The target is the head-tail adaptor protein.

Target sequence: MNKSSITTMNQLNNPARFNKLVHYEELKEYQNDDGHWIEGWKKSDLGTTYAQIRNIRGNEFIMAGAAQAKISARINTRYRKDVEEKYYELGEKLRLNYKGRIFEIEYLNNLEEKNIEHEFIVNEVR

Starting binder sequence: SPKREELAREIFAEMVETIKKMIRALEEGYGVESDEFQELFRHFMRLLIRFQYQMKKLAEEAQ

A model of the two together, with the target as the first chain:
Amino acid sequence: MNKSSITTMNQLNNPARFNKLVHYEELKEYQNDDGHWIEGWKKSDLGTTYAQIRNIRGNEFIMAGAAQAKISARINTRYRKDVEEKYYELGEKLRLNYKGRIFEIEYLNNLEEKNIEHEFIVNEVR
Amino acid sequence: SPKREELAREIFAEMVETIKKMIRALEEGYGVESDEFQELFRHFMRLLIRFQYQMKKLAEEAQ
């Protein structure tokens, strides 16, 4: 890749654009000491990814299918097939964590269907 | 694949249960614009998107 091409379009090929390390988490069931099944958020075997986080000022909504969903950020990453499969397997039981900031995934976008870049449309909770 | 077929069936079952809850909400007097009904509808729409993905992948596997 030619490093001199860092200044154009919204889609920079500069590694610094993806400069925030985020963790994937999954809601999992496990047994407590009493044998009862409980739920808890655990680190996903998907591990981590470097991301661009673009916060949205004010209240913004998107249509998620026909439903309106509140969003607070867009989180862009390189495409990963395993992440895509896990999102569509787990849905709301998959989330992103950046330095303790919790992001619920409202929508996953494979940009231009090119398998190059994912965009997570997220709502921050906590 | 059999694993993907099982997942698709599970998602569809959740869609059916969500529709039942939406019907119940309407019967209990919630309007379609209520927060209660809208939250169920959002949940249903996310399930639909997941179901469509799995059905697309199953069709690709049948090639």

All structures and outcomes described here are computed predictions, and none has been checked by experiment.

Trial 1 makes H43F+M45L+Y53P in the starting design, the first incumbent. With these installed, the binder is predicted to prove far inferior. The incumbent's His43 hydrogen-bonds to target Glu92, its Met45 lies against target Gly65, and its Tyr53 rests on target Tyr88 while hydrogen-bonding to Glu84 and Glu85. The variant cannot be placed reliably on the target. Proline lacks the tyrosine's ring and hydroxyl and tends to break helices, so it is a likely culprit, though not tested alone.

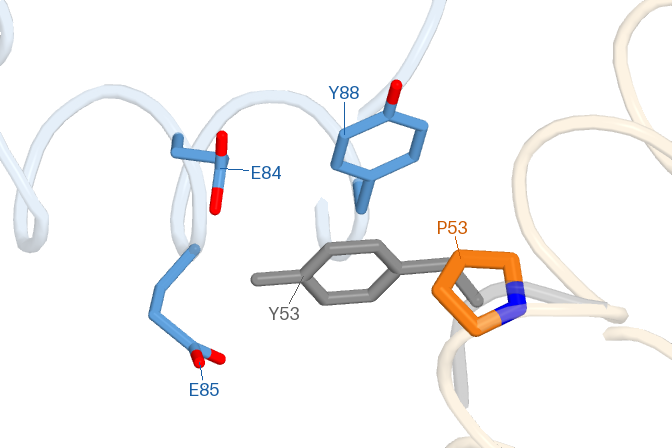
Y53P overlaid on the incumbent's pose near target Glu84, Glu85 and Tyr88, with the old side chain gray, the new one orange and target residues blue. Here and below, any dashes link polar atoms that lie close in one sampled model; a bond that most other predictions lack is treated as absent in the text.

In the R46D+R50H variant of trial 2, the modelled interaction with the target is greatly weakened. Binder Arg46 ordinarily forms salt bridges with target Glu92 and Glu106, and binder Arg50 hydrogen-bonds to the target backbone at Tyr88 and Glu89. The variant sits differently, its Asp46 grazing target Gln31 and its His50 leaning on target Trp37. Aspartate would probably be repelled by the glutamates, and histidine may be too short to replace arginine.

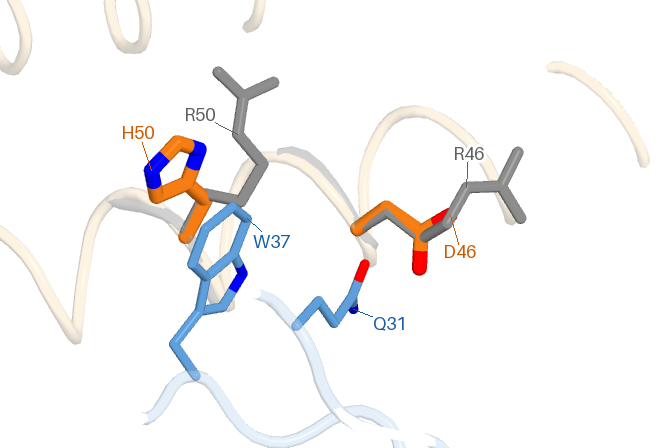
R46D+R50H near target Gln31 and Trp37, with the incumbent overlaid on the variant's pose.

Trial 3 tries R4K+F41Q+H43K; binding holds about steady, per model, and the incumbent stays. The binder gives up the salt bridge from Arg4 to target Glu85 and the packing of Phe41 on target Ala66 and Ala67. Its Lys43 only brushes target Glu92, and its Tyr53 loses the hydrogen bond to Glu85. These contacts appear dispensable, although new packing of binder Arg46 against target Glu106 may compensate in part.

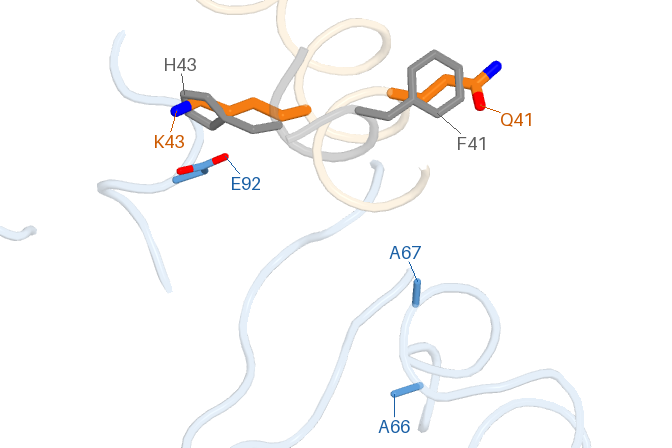
F41Q+H43K beside target Ala66, Ala67 and Glu92.

With R42F+R46Y+Y53H installed in trial 4, the binder is expected to be much poorer. The incumbent's Arg42 lies against target Ala67 and Ala69 and hydrogen-bonds to the Gln68 backbone, whereas the variant finds no dependable placement. Losing the charge of binder Arg46 and the reach of binder Tyr53 plausibly loosens the hold on both pairs of target glutamates, but the three effects cannot be separated.

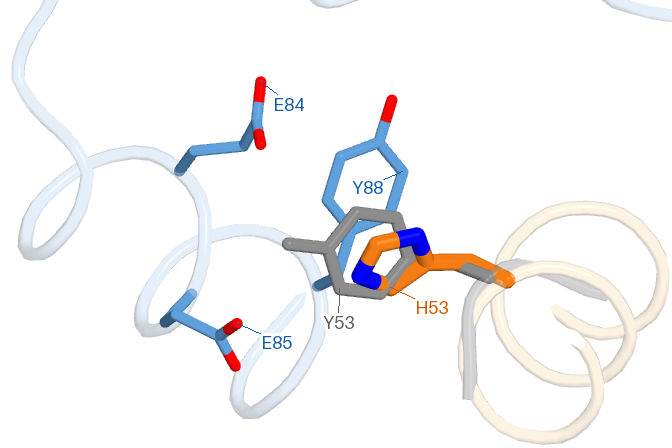
Y53H overlaid on the incumbent's pose near target Glu84, Glu85 and Tyr88.

In the M45I+I49F variant of trial 5, the predicted interaction is strengthened, and this design becomes the incumbent. Both positions lie on the binder's second helix. Residue 45 moves its contact from target Gly65 to Ala66, while Phe49 keeps the isoleucine's contact with target Tyr107 and also reaches Met63. The larger ring may cover this uncharged patch more fully, though this trial alone cannot assign the gain to either substitution.

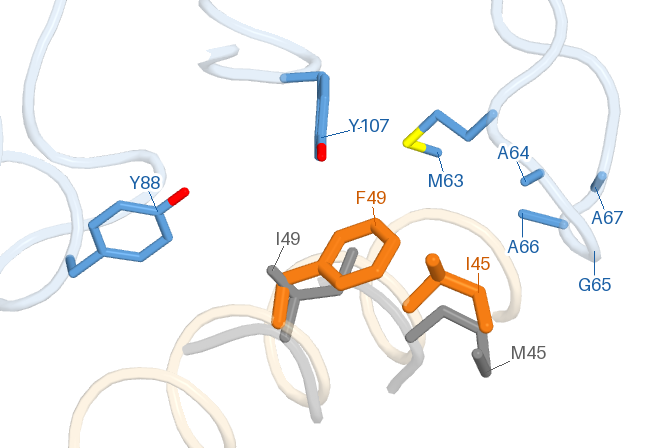
M45I+I49F among target Met63, Gly65, Ala66 and Tyr107.

Trial 6 tries R42N; binding rises, per model, and the substitution is carried forward. Binder Arg42 hydrogen-bonds to the backbone of target Gln68 and rests on Ala69, while Asn42 keeps only the Ala69 contact. The contacts do not explain the gain. One possibility is that a short, neutral side chain is easier to accommodate here than a long, charged one.

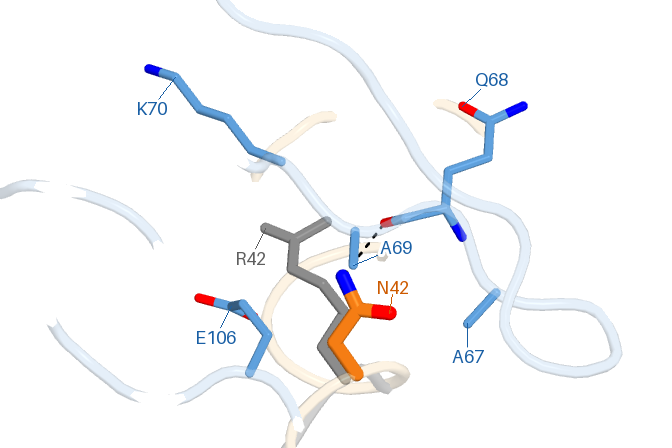
R42N beside target Ala67, Gln68, Ala69, Lys70 and Glu106.

With F49I installed in trial 7, the binder is predicted to be inferior, so Phe49 stays. In the current incumbent the ring only skims target Tyr88, whereas isoleucine sits against target Tyr107, so the contacts do not account for the loss. The reversal does isolate position 49, however, and suggests that phenylalanine contributes to the gain in trial 5.

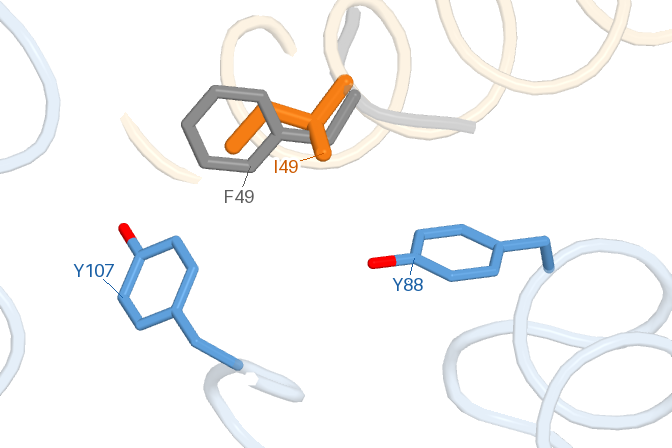
F49I beside target Tyr88 and Tyr107.

In the R50Y variant of trial 8, the computed interaction is severely weakened. Binder Arg50 lies along target Tyr88 and Gly91 and donates hydrogen bonds to the backbone of Tyr88 and Glu89. With tyrosine there, no convincing complex emerges. Backbone carbonyls at the end of a helix suit a positive group with several donors, and a rigid, neutral ring probably cannot serve them in the same way.

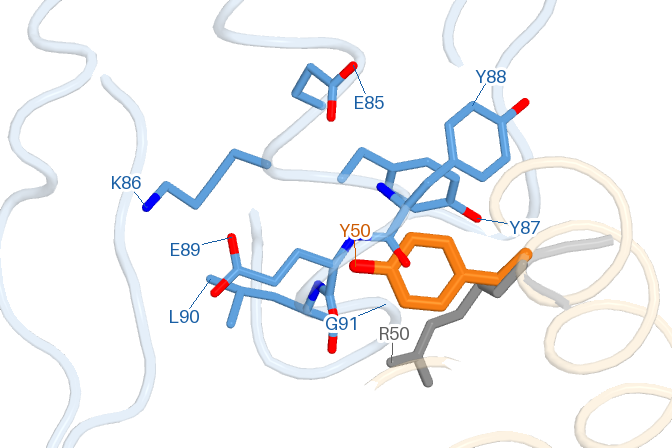
R50Y overlaid on the incumbent's pose near target Tyr88, Glu89 and Gly91.

Trial 9 tries R4M+Y53F; predicted binding drops sharply. Binder Phe53 still lies against target Glu84, Glu85 and Tyr88 but has no hydroxyl to bond with the glutamates. The binder also loses the Arg4 salt bridge and the hydrogen bond from Gln54 to the target's Tyr88 backbone. Its Lys57 now pairs with target Glu85 but approaches the like charge of target Lys81. Since trial 3 tolerates losing the Arg4 bridge, the missing hydroxyl is the likelier cause.

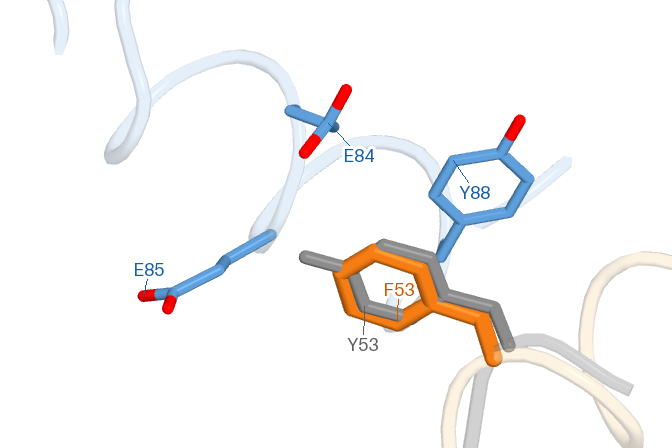
Y53F beside target Glu84, Glu85 and Tyr88.

With L7F installed in trial 10, the binder is expected to prove far inferior. Leu7, on the binder's first helix, rests against target Glu89, and phenylalanine does the same, leaving the loss unexplained by contacts. The bulkier ring may fit poorly between the binder's helices and the target.

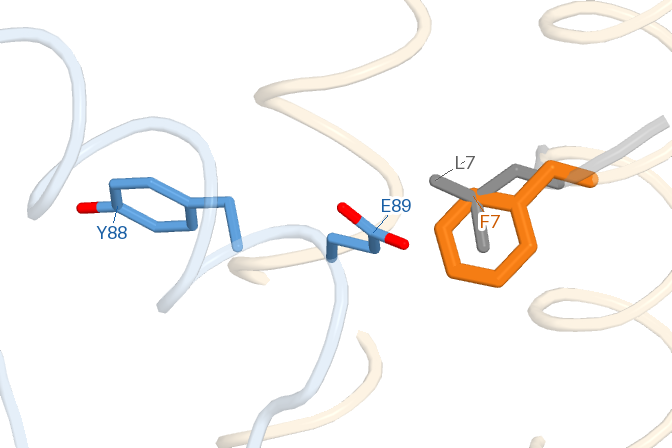
L7F beside target Tyr88 and Glu89.

In the E14M+F41L+I45M variant of trial 11, the modelled interaction is weakened. Binder position 14 has no lasting contact with the target before or after. Binder Leu41 keeps the phenylalanine's contact with target Ala67, and residue 45 trades a glancing touch on target Ala64 for one on Ala66. Such small differences offer no clear reason for the decline.

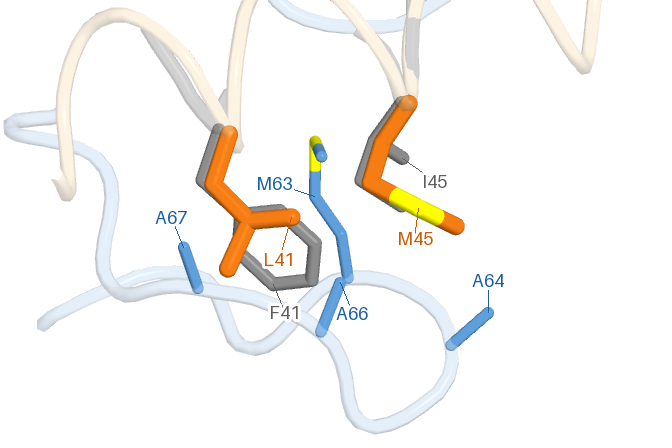
F41L+I45M beside target Met63, Ala64, Ala66 and Ala67.

Trial 12 tries F49M; binding is essentially level, per model, and the incumbent keeps Phe49. Methionine settles against target Tyr107 in place of the ring's faint contact with target Tyr88. Taken with trial 7, this suggests that the position prefers a longer hydrophobic side chain to one branched near the backbone, and need not be aromatic.

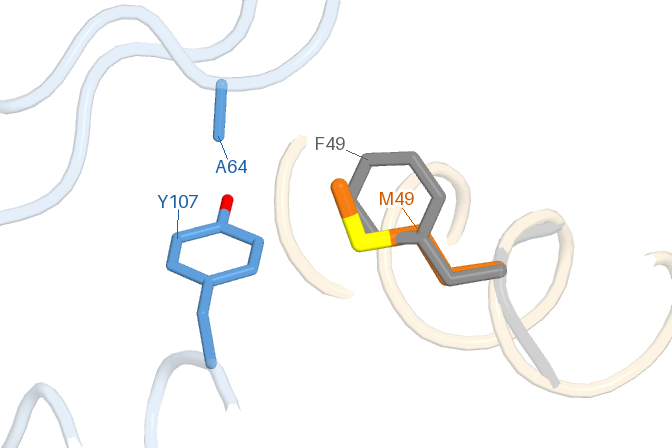
F49M beside target Ala64 and Tyr107.

With Y53R installed in trial 13, the binder is predicted to be much worse. Arginine might seem a natural partner for target Glu84 and Glu85, yet the variant has no well-defined position on the target. Opposite charge is apparently not enough: binder Tyr53 offers both a hydroxyl to the glutamates and a flat ring to target Tyr88.

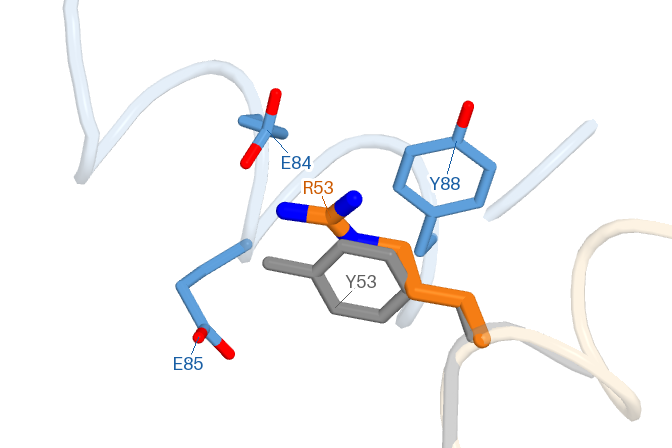
Y53R overlaid on the incumbent's pose near target Glu84, Glu85 and Tyr88.

In the R4S+R46K+Q54L variant of trial 14, the computed interaction is greatly weakened. Binder Lys46 keeps the salt bridge to target Glu106 but not the one to Glu92, perhaps because its amine cannot span what arginine's broad guanidinium does. Binder Ser4 and Leu54 lose the links to target Glu85 and the Tyr88 backbone, respectively, and binder Tyr53 no longer hydrogen-bonds to Glu85. The cost may be shared among these changes.

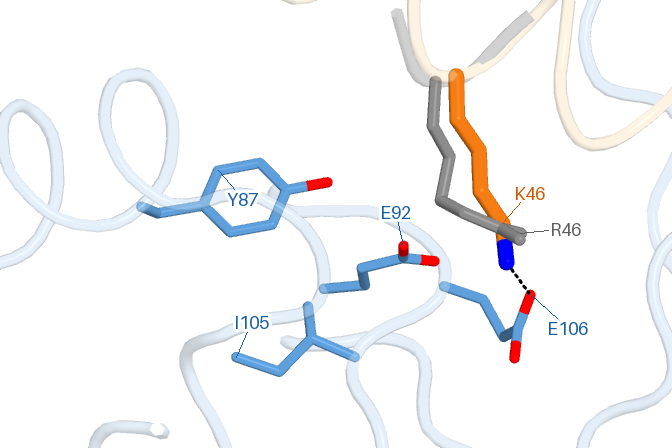
R46K beside target Tyr87, Glu92, Ile105 and Glu106.

Trial 15 tries N42E+F49V+Y53W; modelled binding falls steeply. The binder shifts on the target, its Glu42 leaving target Ala69 and its Val49, like the phenylalanine, only grazing target Tyr88. Binder Trp53 retains the packing against target Glu84, Glu85 and Tyr88 but not the hydrogen bonds. This echoes trial 9, although a new negative charge near an acidic surface and a smaller residue 49 could also contribute.

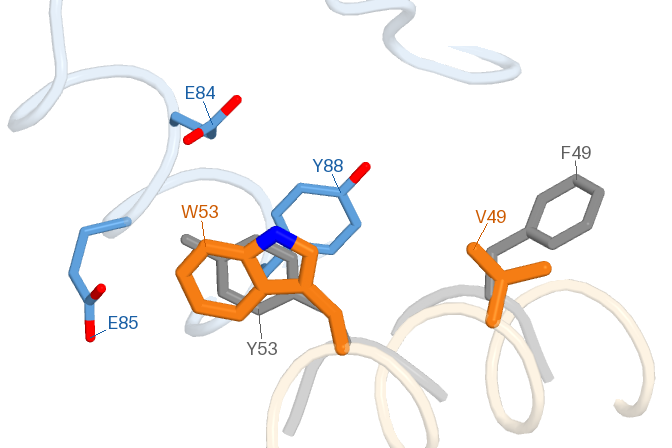
F49V+Y53W beside target Glu84, Glu85 and Tyr88.

With I11L+F41L+I45M installed in trial 16, the binder is predicted to prove superior, and it becomes the incumbent. Its Leu41 now meets target Ala66 as well as Ala67, its Met45 lightly touches target Ala64, Gly65, Ala67 and Tyr107, and its Asn42 gains a hydrogen bond to Tyr107. Binder residue 11 loses a marginal contact with target Tyr88. Trial 11 shares F41L+I45M, so the difference lies in having Leu11, keeping Glu14, or both. Neither holds the target directly, which suggests an effect through the binder's own structure.

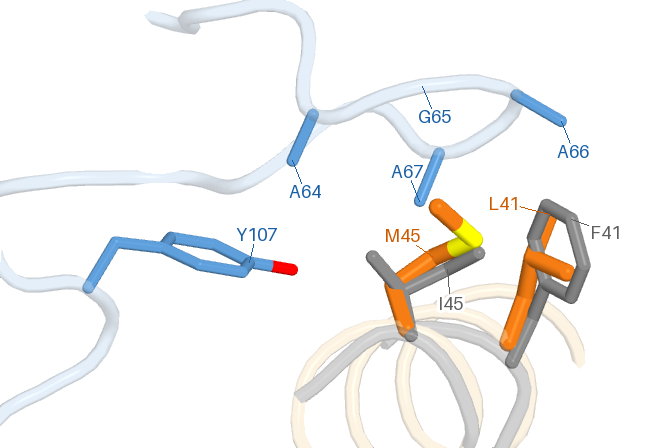
F41L+I45M beside target Ala64, Gly65, Ala66, Ala67 and Tyr107.

In the K3H+R4Y+R50I variant of trial 17, the predicted interaction is much weaker. The incumbent's Lys3 brushes target Glu89, its Arg4 pairs with target Glu85, and its Arg50 bonds to the target backbone. No trustworthy arrangement is found for the variant. Isoleucine's side chain cannot donate hydrogen bonds, and trial 8 makes position 50 the leading suspect.

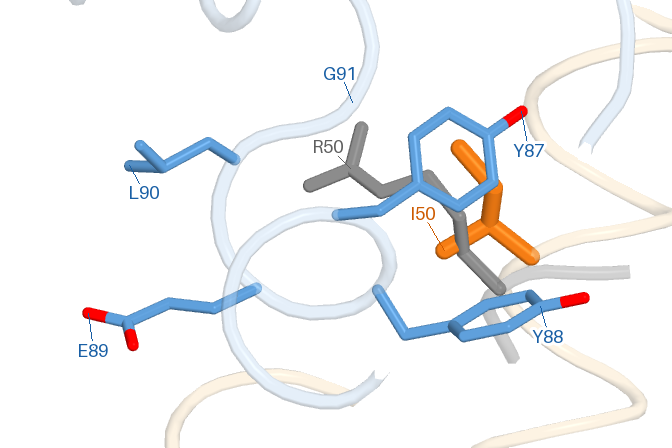
R50I beside target Tyr88, Glu89 and Gly91.

Trial 18 tries L7A+R50K+Y53N; binding drops heavily, per model. The three original binder residues together cover target Glu84, Glu85, Tyr88, Glu89 and Gly91, and with all three shortened the binder's placement becomes uncertain. Keeping a positive charge at position 50 does not rescue this combination, but lysine is not tested there on its own.

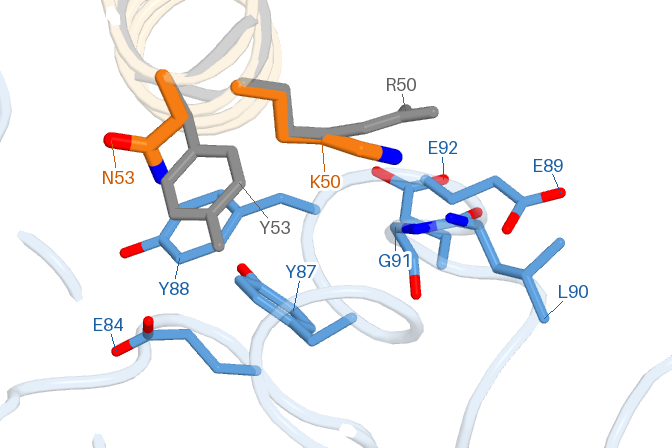
R50K+Y53N overlaid on the incumbent's pose near target Glu84, Tyr88, Glu89 and Gly91.

The best design overall is that of trial 16, which is predicted to bind far better than the start and has a confidently modelled interface. It carries I11L+F41L+R42N+I49F, with position 45 back at its original methionine.

Final binder sequence: SPKREELARELFAEMVETIKKMIRALEEGYGVESDEFQELLNHFMRLLFRFQYQMKKLAEEAQ

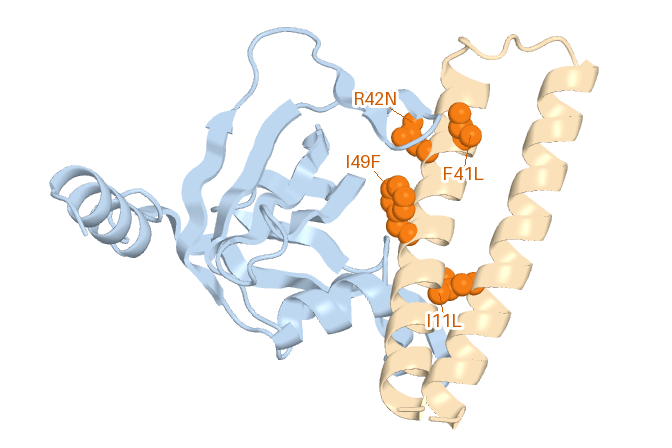
The whole final complex, with the target pale blue, the binder pale orange and the side chains that differ from the start as orange spheres.

The predictions favor a binder whose second helix presents three polar anchors. Arg46 bridges target Glu92 and Glu106, Arg50 bonds to the target backbone at Tyr88 and Glu89, and Tyr53 lays its ring on target Tyr88 while hydrogen-bonding to Glu84 and Glu85. Single substitutions support the importance of Arg50 and Tyr53, whereas the case for Arg46 rests on combinations. Binder Leu7 against target Glu89, and probably binder Gln54 at the Tyr88 backbone, are also worth keeping.

The predicted gains come mostly where the binder faces target Ala64 through Ala69 and Tyr107. That surface favors asparagine over arginine at binder position 42, and phenylalanine or methionine over isoleucine at 49. Binder Leu41 and Met45 do well there when accompanied by Leu11 and Glu14, while Arg4 and His43 appear more forgiving. The changes to avoid are an aromatic ring at binder position 7 or 50, an acidic residue at 46, proline within the second helix, and replacements that keep an anchor's charge or bulk but give up its hydrogen bonds.